Mutating a minibinder against orotate phosphoribosyltransferase

A phenylalanine on a loop of orotate phosphoribosyltransferase marked the site, its ring lying beside a stretch of helical leucines. The starting binder, 65 residues long, met this surface with two helices joined by a loop. All structures and outcomes here were computed from predicted interfaces, and none was measured.

Target sequence: MLARRAYRRGDFLLASGRRSEHYVNCKPVSLSGAGATLLAPLLLEQVNSGAQAVAGLTMGADPLVSCVAMAAGLEGRNLDALIVRKEPKGHGTGAWIEGPLPKPGARVTVLEDVVTTGSSCLKAVKRLQEAGYDVQEVVAVVDRQAGGQAALARAGLRLKALFRLEHISTPPERQP

Starting binder sequence: SARRRRTMLRILRLAFLKALRLLAQAQARNGGNGEVTPEQLEDIGRRAMAYARELMREAEEAARQ

Backbone model:
């Protein structure tokens, strides 16, 4: 049983066929109405109850912050969505962040669709901290187990992931 | 209740995991470049939601016993 057209730095992969990028591109599902419906409560449950906003680096986090803020609103929770830009749109600390800015010192949870090395979510954390926000955690849909947890820990951040890559590629074990 | 909420979240987690596994399978069939057809996406969503509803029914049955 072999993957027919796997990719590896070009057009081909080993006959086993699995590339991490195949199993970690969750955007087709996270951008779907069905996927967002399932995902938003799962992510919201992981967000620290004291957080005033969810934020993340564009574009992977954009659907996540929106659907989580909506799910929170449906439960009567005041939780806003912020988008962190890759480039500033002018000057000042708010140049990097789109959305309703919380007061200085507010707690903000970073969301990410896939964590690999952690560099993407750390860029978002940096911009939020520079804007005066308290960031203590990253909530991810998938952890690829490629060094991201250790990198976040060195920055004083906790990674909470809904899934690890191995769970997506391996059937669950039977349990008692 | 807290127990019902935990059961609900577990069901949503299982259904989303099913969607991710179906997505990975569709991507592999299409040559592994992350693409899926609109028809495949619709089928993935429908099957994941149906699975969630099935699990909810089973949980409600178990709670009545």
């Amino acid at each position: 049983m072999l993957a027919r057209r796997a990719y590896r730095r070009g057009d081909f992969l080993l006959a086993s066929g699995r590339r991490s990028e195949h199993y970690v591109n969750c955007k087709p599902v996270s951008l779907s109405g069905a996927g967002a419906t399932l995902l938003a409560p799962l992510l919201l449950e992981q967000v620290n109850s004291g957080a005033q906003a969810v934020a993340g680096l564009t574009m992977g986090a954009d659907p996540l912050v929106s659907c989580v803020a909506m799910a929170a609103g449906l439960e009567g929770r005041n939780l806003d969505a912020l988008i962190v830009r890759k480039e500033p749109k002018g000057h000042g600390t708010g140049a990097w962040i789109e959305g309703p800015l919380p007061k200085p010192g507010a707690r903000v949870t970073v969301l990410e669709d896939v964590v690999t090395t952690g560099s993407s979510c750390l860029k978002a954390v940096k911009r939020l901290q520079e804007a005066g926000y308290d960031v203590q955690e990253v909530v991810a849909v998938v952890d690829r187990q490629a060094g991201g947890q250790a990198a976040l820990a060195r920055a004083g951040l906790r990674l909470k992931a809904l899934f690890r890559l191995e769970h997506i590629s391996t059937p669950p074990e039977r349990q008692p | 209740s807290a127990r019902r909420r935990r059961t609900m979240l577990r069901i949503l987690r299982l259904a989303f995991l099913k969607a991710l596994r179906l997505l990975a399978q569709a991507q592999a069939r299409n040559g592994g470049n992350g693409e899926v057809t609109p028809e495949q996406l619709e089928d993935i969503g429908r099957r994941a939601m149906a699975y969630a509803r099935e699990l909810m029914r089973e949980a409600e049955e178990a709670a009545r016993q």

In the starting model, that phenylalanine, target Phe163, touched Arg13, Phe16, Leu17 and Leu20 of the binder's first helix. The second helix rested against target Pro28, Ala34 and Leu38. Each round was compared with the parent sequence, the best design up to that point.

Round 1 combined F16Q in the first helix with N33A in the loop, and the modelled interaction became much weaker. Binder Phe16 had nestled among target Val29, Gly35, Leu38, Leu39, Val141 and Phe163. In a shifted pose, glutamine reached target Leu42 but lost Val29, Gly35 and Val141, while binder Ala33 met target His22. A polar amide probably suited this greasy pocket poorly, although the two mutations were not separated.

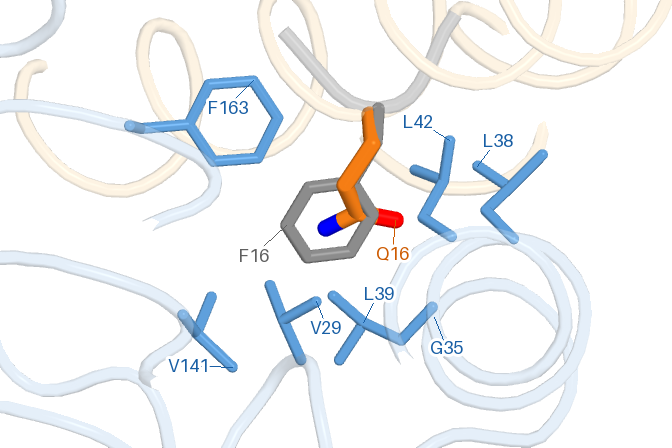
F16Q is shown with the old side chain in gray, the new one in orange, and target residues including Val29, Leu38 and Phe163 in blue. In every panel, a dashed line is a polar contact in that particular model; the text goes by what most predictions agree on, which may be fewer bonds.

Round 2 made L12Y in the first helix, which outperformed the parent sequence in silico. Tyrosine kept the leucine's contacts with target Pro41 and Leu42 and added Leu38. The pose shifted, and binder Ala19 came against target Val29. The longer side chain plausibly covered more of the nonpolar face of this target helix. L12Y was carried forward.

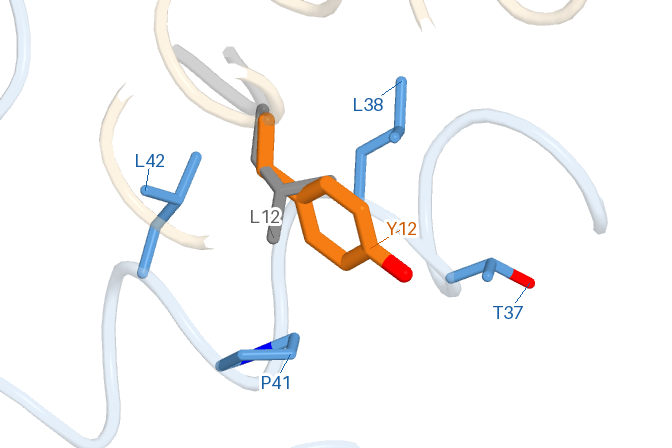
L12Y is shown beside target Thr37, Leu38, Pro41 and Leu42.

Round 3 tried K18T, and the modelled interaction stayed about the same. Neither residue at this first-helix position held a lasting contact with the target, which may be why losing the charge mattered little. Lysine was retained.

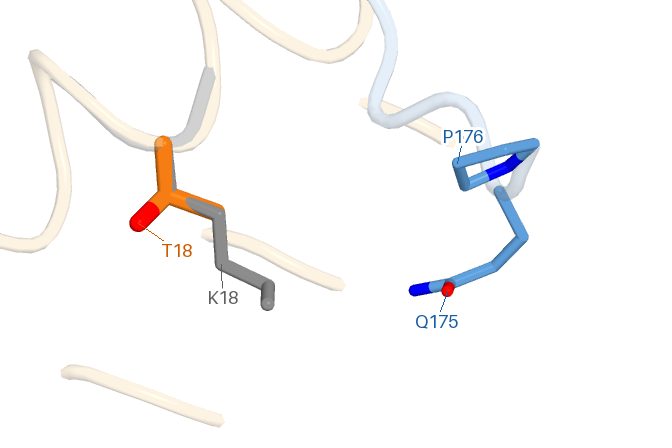
K18T is shown with target Gln175 and Pro176.

Round 4 introduced Y12K, which ran level with the parent sequence in silico. Lysine lay against target Leu38, Pro41 and Leu42, just as tyrosine had. Its methylene chain apparently substituted for the ring, suggesting that reach counted for more than aromaticity. Tyrosine stayed.

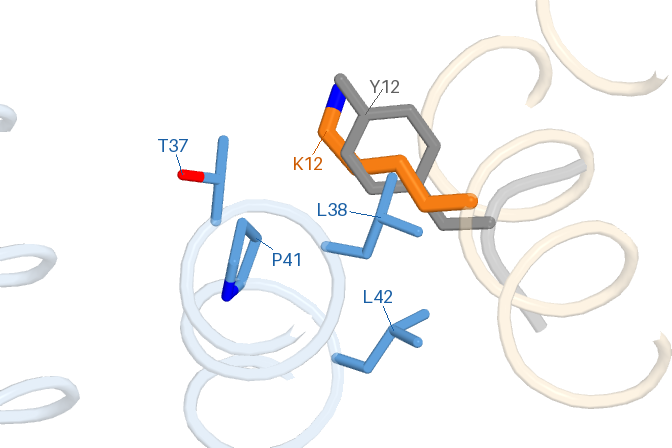
Y12K is shown against target Thr37, Leu38, Pro41 and Leu42.

Round 5 paired R21H with R47S and left the modelled interaction essentially unchanged. Binder Arg21, in the first helix, had hydrogen-bonded to the backbone of target His167 and touched Ile168. Histidine instead bonded to the backbone of target Ile168 and leaned on Thr170 and Pro171, perhaps an even trade. Binder position 47, in the second helix, had no consistent partner on the target before or after. Neither mutation was kept.

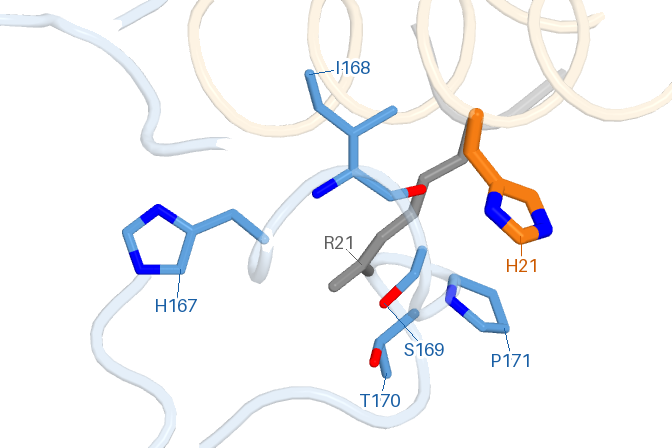
R21H is shown along target His167 through Pro171.

In round 6, F16Y and R21I together roughly matched the parent sequence in silico. With the pose shifted, binder Tyr16 kept the phenylalanine's neighbors except target Val141, so the pocket seemed to accept another aromatic ring. Isoleucine, whose side chain cannot form hydrogen bonds, gave up target His167 and Ile168 for Phe12. The parent sequence stood.

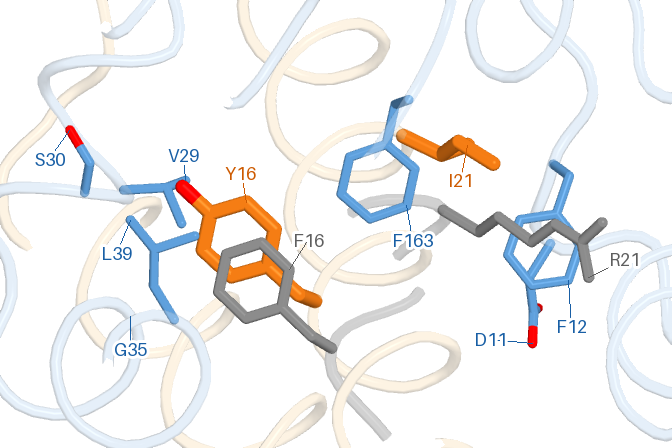
F16Y and R21I are shown with target residues including Phe12, Val29, Leu39 and Phe163.

Round 7 tested R21H alone, with no appreciable change in the modelled interaction. This time the binder shifted, and histidine left target His167 and Ile168 to rest against and hydrogen-bond with Tyr23. Its different partners in rounds 5 and 7 suggested that it had no single preferred seat. Arginine remained.

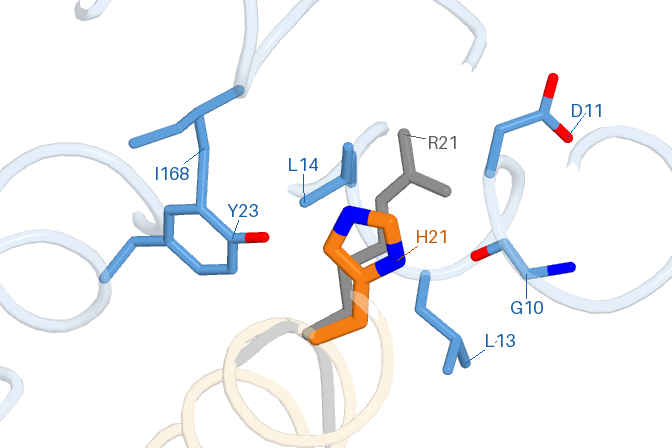
R21H is shown with the old binder laid onto the new pose, near target residues including Tyr23 and Ile168.

Round 8 made L23A in the first helix, and the modelled interaction got stronger. Leucine had pressed on target Cys26, Pro28 and Val29, whereas alanine only grazed Val29. Contacts appeared elsewhere: binder Leu20 reached target Val29 as binder Ala19 left it, binder Val36 met target Pro28, and the backbone of binder Gly34 hydrogen-bonded to target Asn25. Removing bulk probably let the binder's loop settle closer. L23A joined the parent sequence.

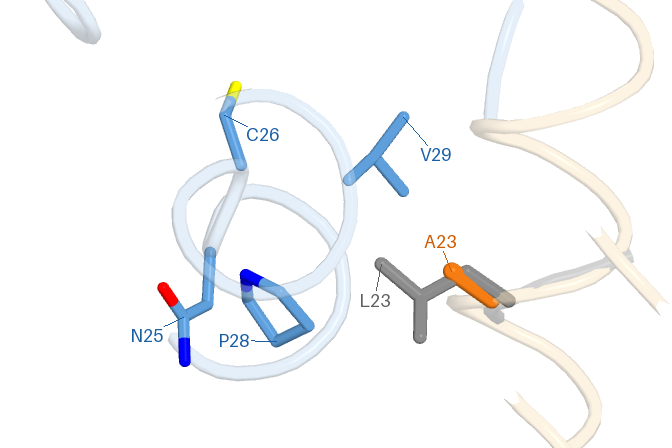
L23A is shown facing target Asn25, Cys26, Pro28 and Val29.

Round 9 introduced K18Y, which made little difference in silico. Like lysine and threonine at this position, tyrosine found no stable hold on the target, so its ring apparently had nothing to bury against. It was not adopted.

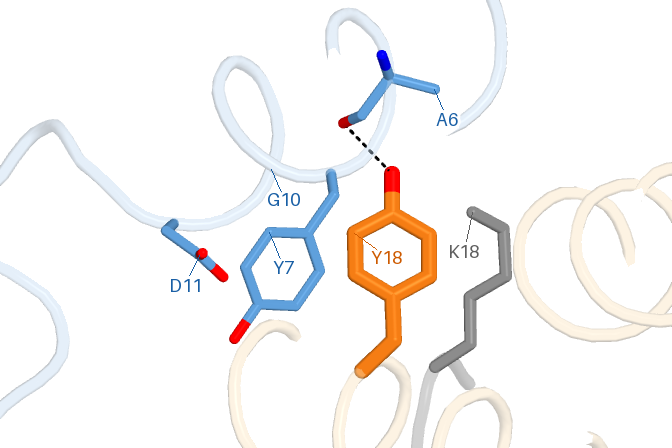
K18Y is shown with target Ala6, Tyr7, Gly10 and Asp11.

Round 10 placed N33T in the loop, and the modelled interaction held steady. Asparagine had only brushed target His22, and threonine made no persistent contact, so there seemed to be little to lose. Asparagine was retained.

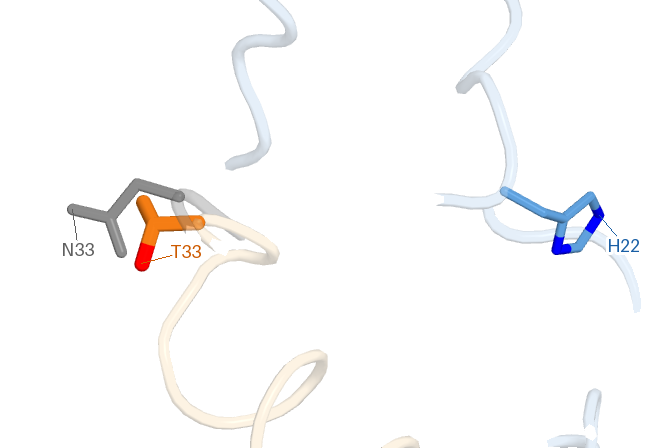
N33T is shown near target His22.

Round 11 combined Y12F with Q27N and underperformed badly in silico. Binder Tyr12 had covered target Leu38, Pro41 and Leu42, while Gln27, late in the binder's first helix, had skimmed target His22, Tyr23, Asn25 and Pro28. The variant could not be placed reliably, so no new contacts explained the loss. Removing the hydroxyl, shortening the amide side chain or both could have been responsible. The pair was dropped.

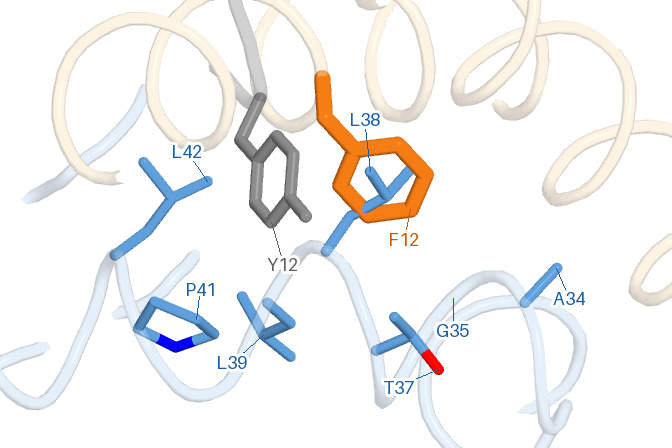
Y12F is shown with the variant laid onto the earlier pose, beside target residues including Leu38, Pro41 and Leu42.

Round 12 put G45A and M49F into the second helix, and the modelled interaction weakened sharply. Binder Gly45 had been in marginal contact with target Ala34, and binder Met49 had lain across target Ala34 and Leu38. The variant's position on the target was uncertain. A rigid ring may have fitted worse than flexible methionine, but neither mutation was tested alone. Both were discarded.

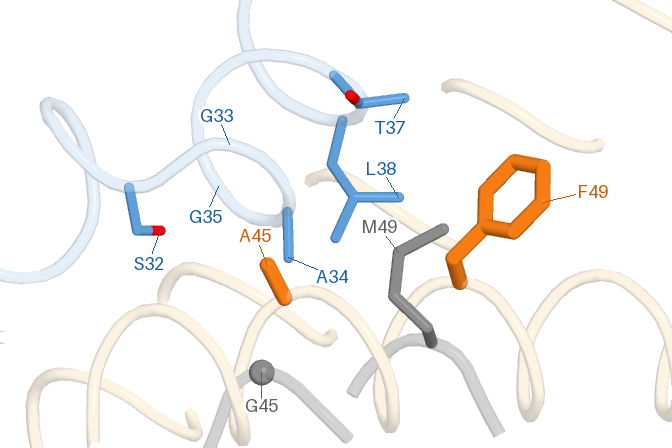
M49F and G45A are shown with the variant laid onto the earlier pose, near target residues including Ser32, Ala34 and Leu38.

Round 13 paired R21Q with G45L and outperformed the parent sequence in silico. Glutamine preserved the arginine's hydrogen bond to the target His167 backbone and its contact with Ile168, and added Pro172. Binder Leu45 rested on target Ser32, supplying a side chain where glycine had none. Some contacts lapsed, including binder Ala15 with target Leu38 and binder Phe16 with target Val141. The gain could not be assigned to either mutation, but the room for leucine at position 45 made M49F the likelier problem in round 12. Both R21Q and G45L were carried forward.

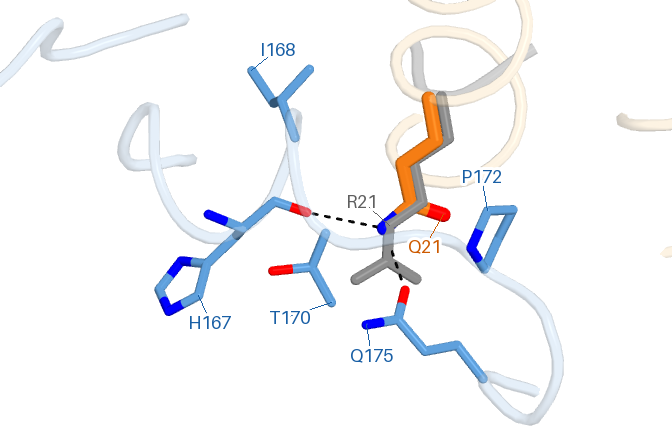
R21Q is shown with target residues including His167, Ile168 and Pro172.

Round 14 brought F16D and A28G, and the modelled interaction was far weaker. Binder Phe16 had filled the pocket lined by target Val29, Leu38, Leu39 and Phe163, and binder Ala28 had touched target Tyr23. No dependable pose emerged. Burying a carboxylate among nonpolar groups is costly, an explanation consistent with round 1, though glycine could also have loosened the first helix. The parent sequence was kept.

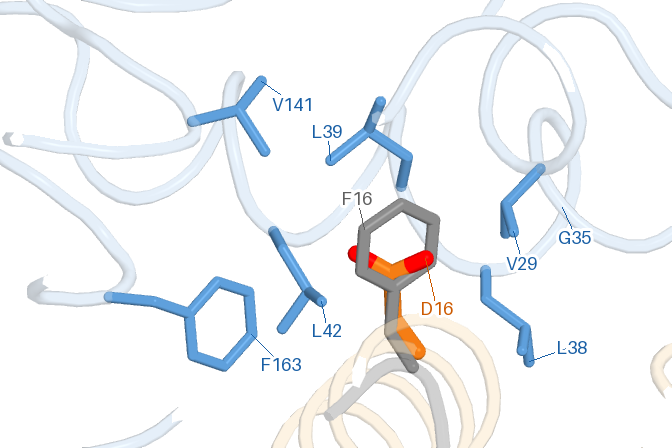
F16D is shown with the variant laid onto the earlier pose, among target residues including Val29, Leu38, Leu39 and Phe163.

Round 15 made A2G, which performed on a par with the parent sequence in silico. At the start of the first helix, neither residue engaged the target consistently. Binder Arg13 picked up contact with target Leu162 without evident benefit, and alanine stayed.

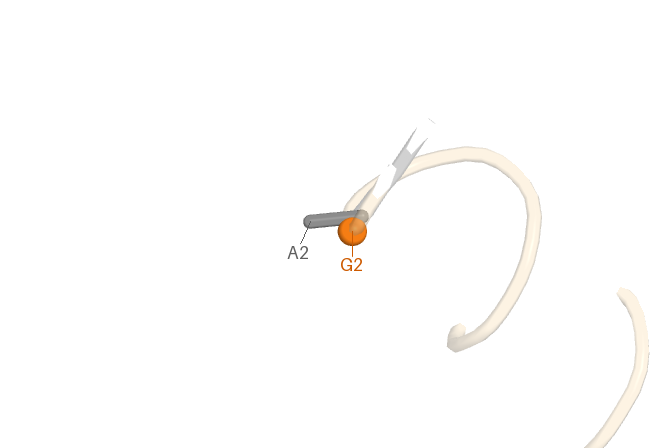
A2G is shown with the old binder laid onto the new pose and no target residue close enough to draw.

Round 16 combined A19Y with Q21Y and underperformed by a wide margin in silico. Binder Tyr19 still touched target Val29, as alanine had. Binder Tyr21 lost the glutamine's hydrogen bond to target His167 and lay against Ala3, Thr170, Pro171 and Pro172. The pose moved, separating binder Arg13 from target Leu42 and binder Leu20 from target Cys26. Earlier variants had lost that hydrogen bond without penalty, so crowding by one or both rings seemed the more plausible cause. Neither was kept.

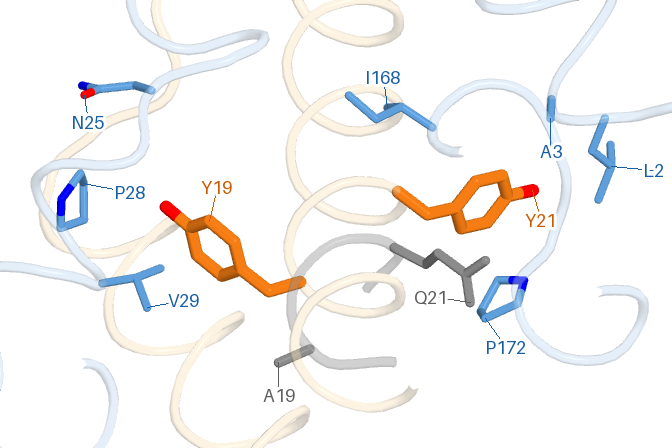
Q21Y and A19Y are shown with target residues including Ala3, Val29, Ile168 and Pro172.

The best design was the one from round 13, carrying L12Y, R21Q, L23A and G45L. It far outperformed the starting binder in silico, and its interface was predicted with confidence.

Final binder sequence: SARRRRTMLRIYRLAFLKALQLAAQAQARNGGNGEVTPEQLEDILRRAMAYARELMREAEEAARQ

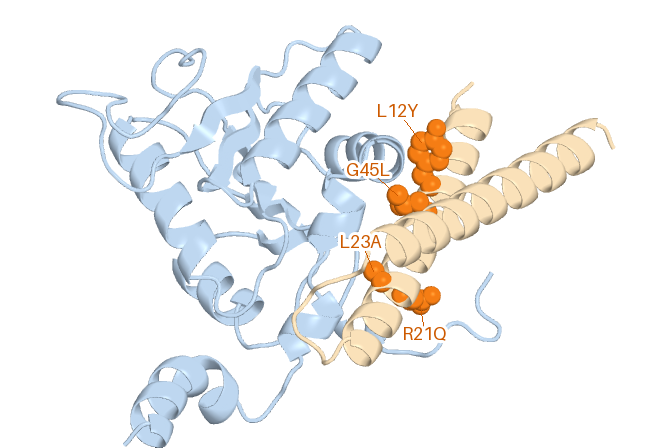
The whole final complex is shown with the target in pale blue, the binder in pale orange and the side chains that differ from the start as orange spheres.

The predictions favored a binder helix with an aromatic ring at position 16, seated among target Val29, Leu38, Leu39 and Phe163. Binder Leu9, Arg13, Leu17 and Leu20 extended this surface, and binder Arg5 formed a salt bridge with target Glu75, though none of these was varied. Binder position 12 suited a side chain long enough to reach target Leu38, either tyrosine or lysine, and position 23 did better with alanine than leucine. Glutamine at 21, bonding to the target backbone, was favored together with leucine at 45, while the substitutions tried alone at 2, 18 and 33 mattered little. The changes to avoid, each seen only in a paired mutation, were a polar amide or an acid at 16, tyrosines at both 19 and 21, phenylalanine for methionine at 49, and Y12F together with Q27N.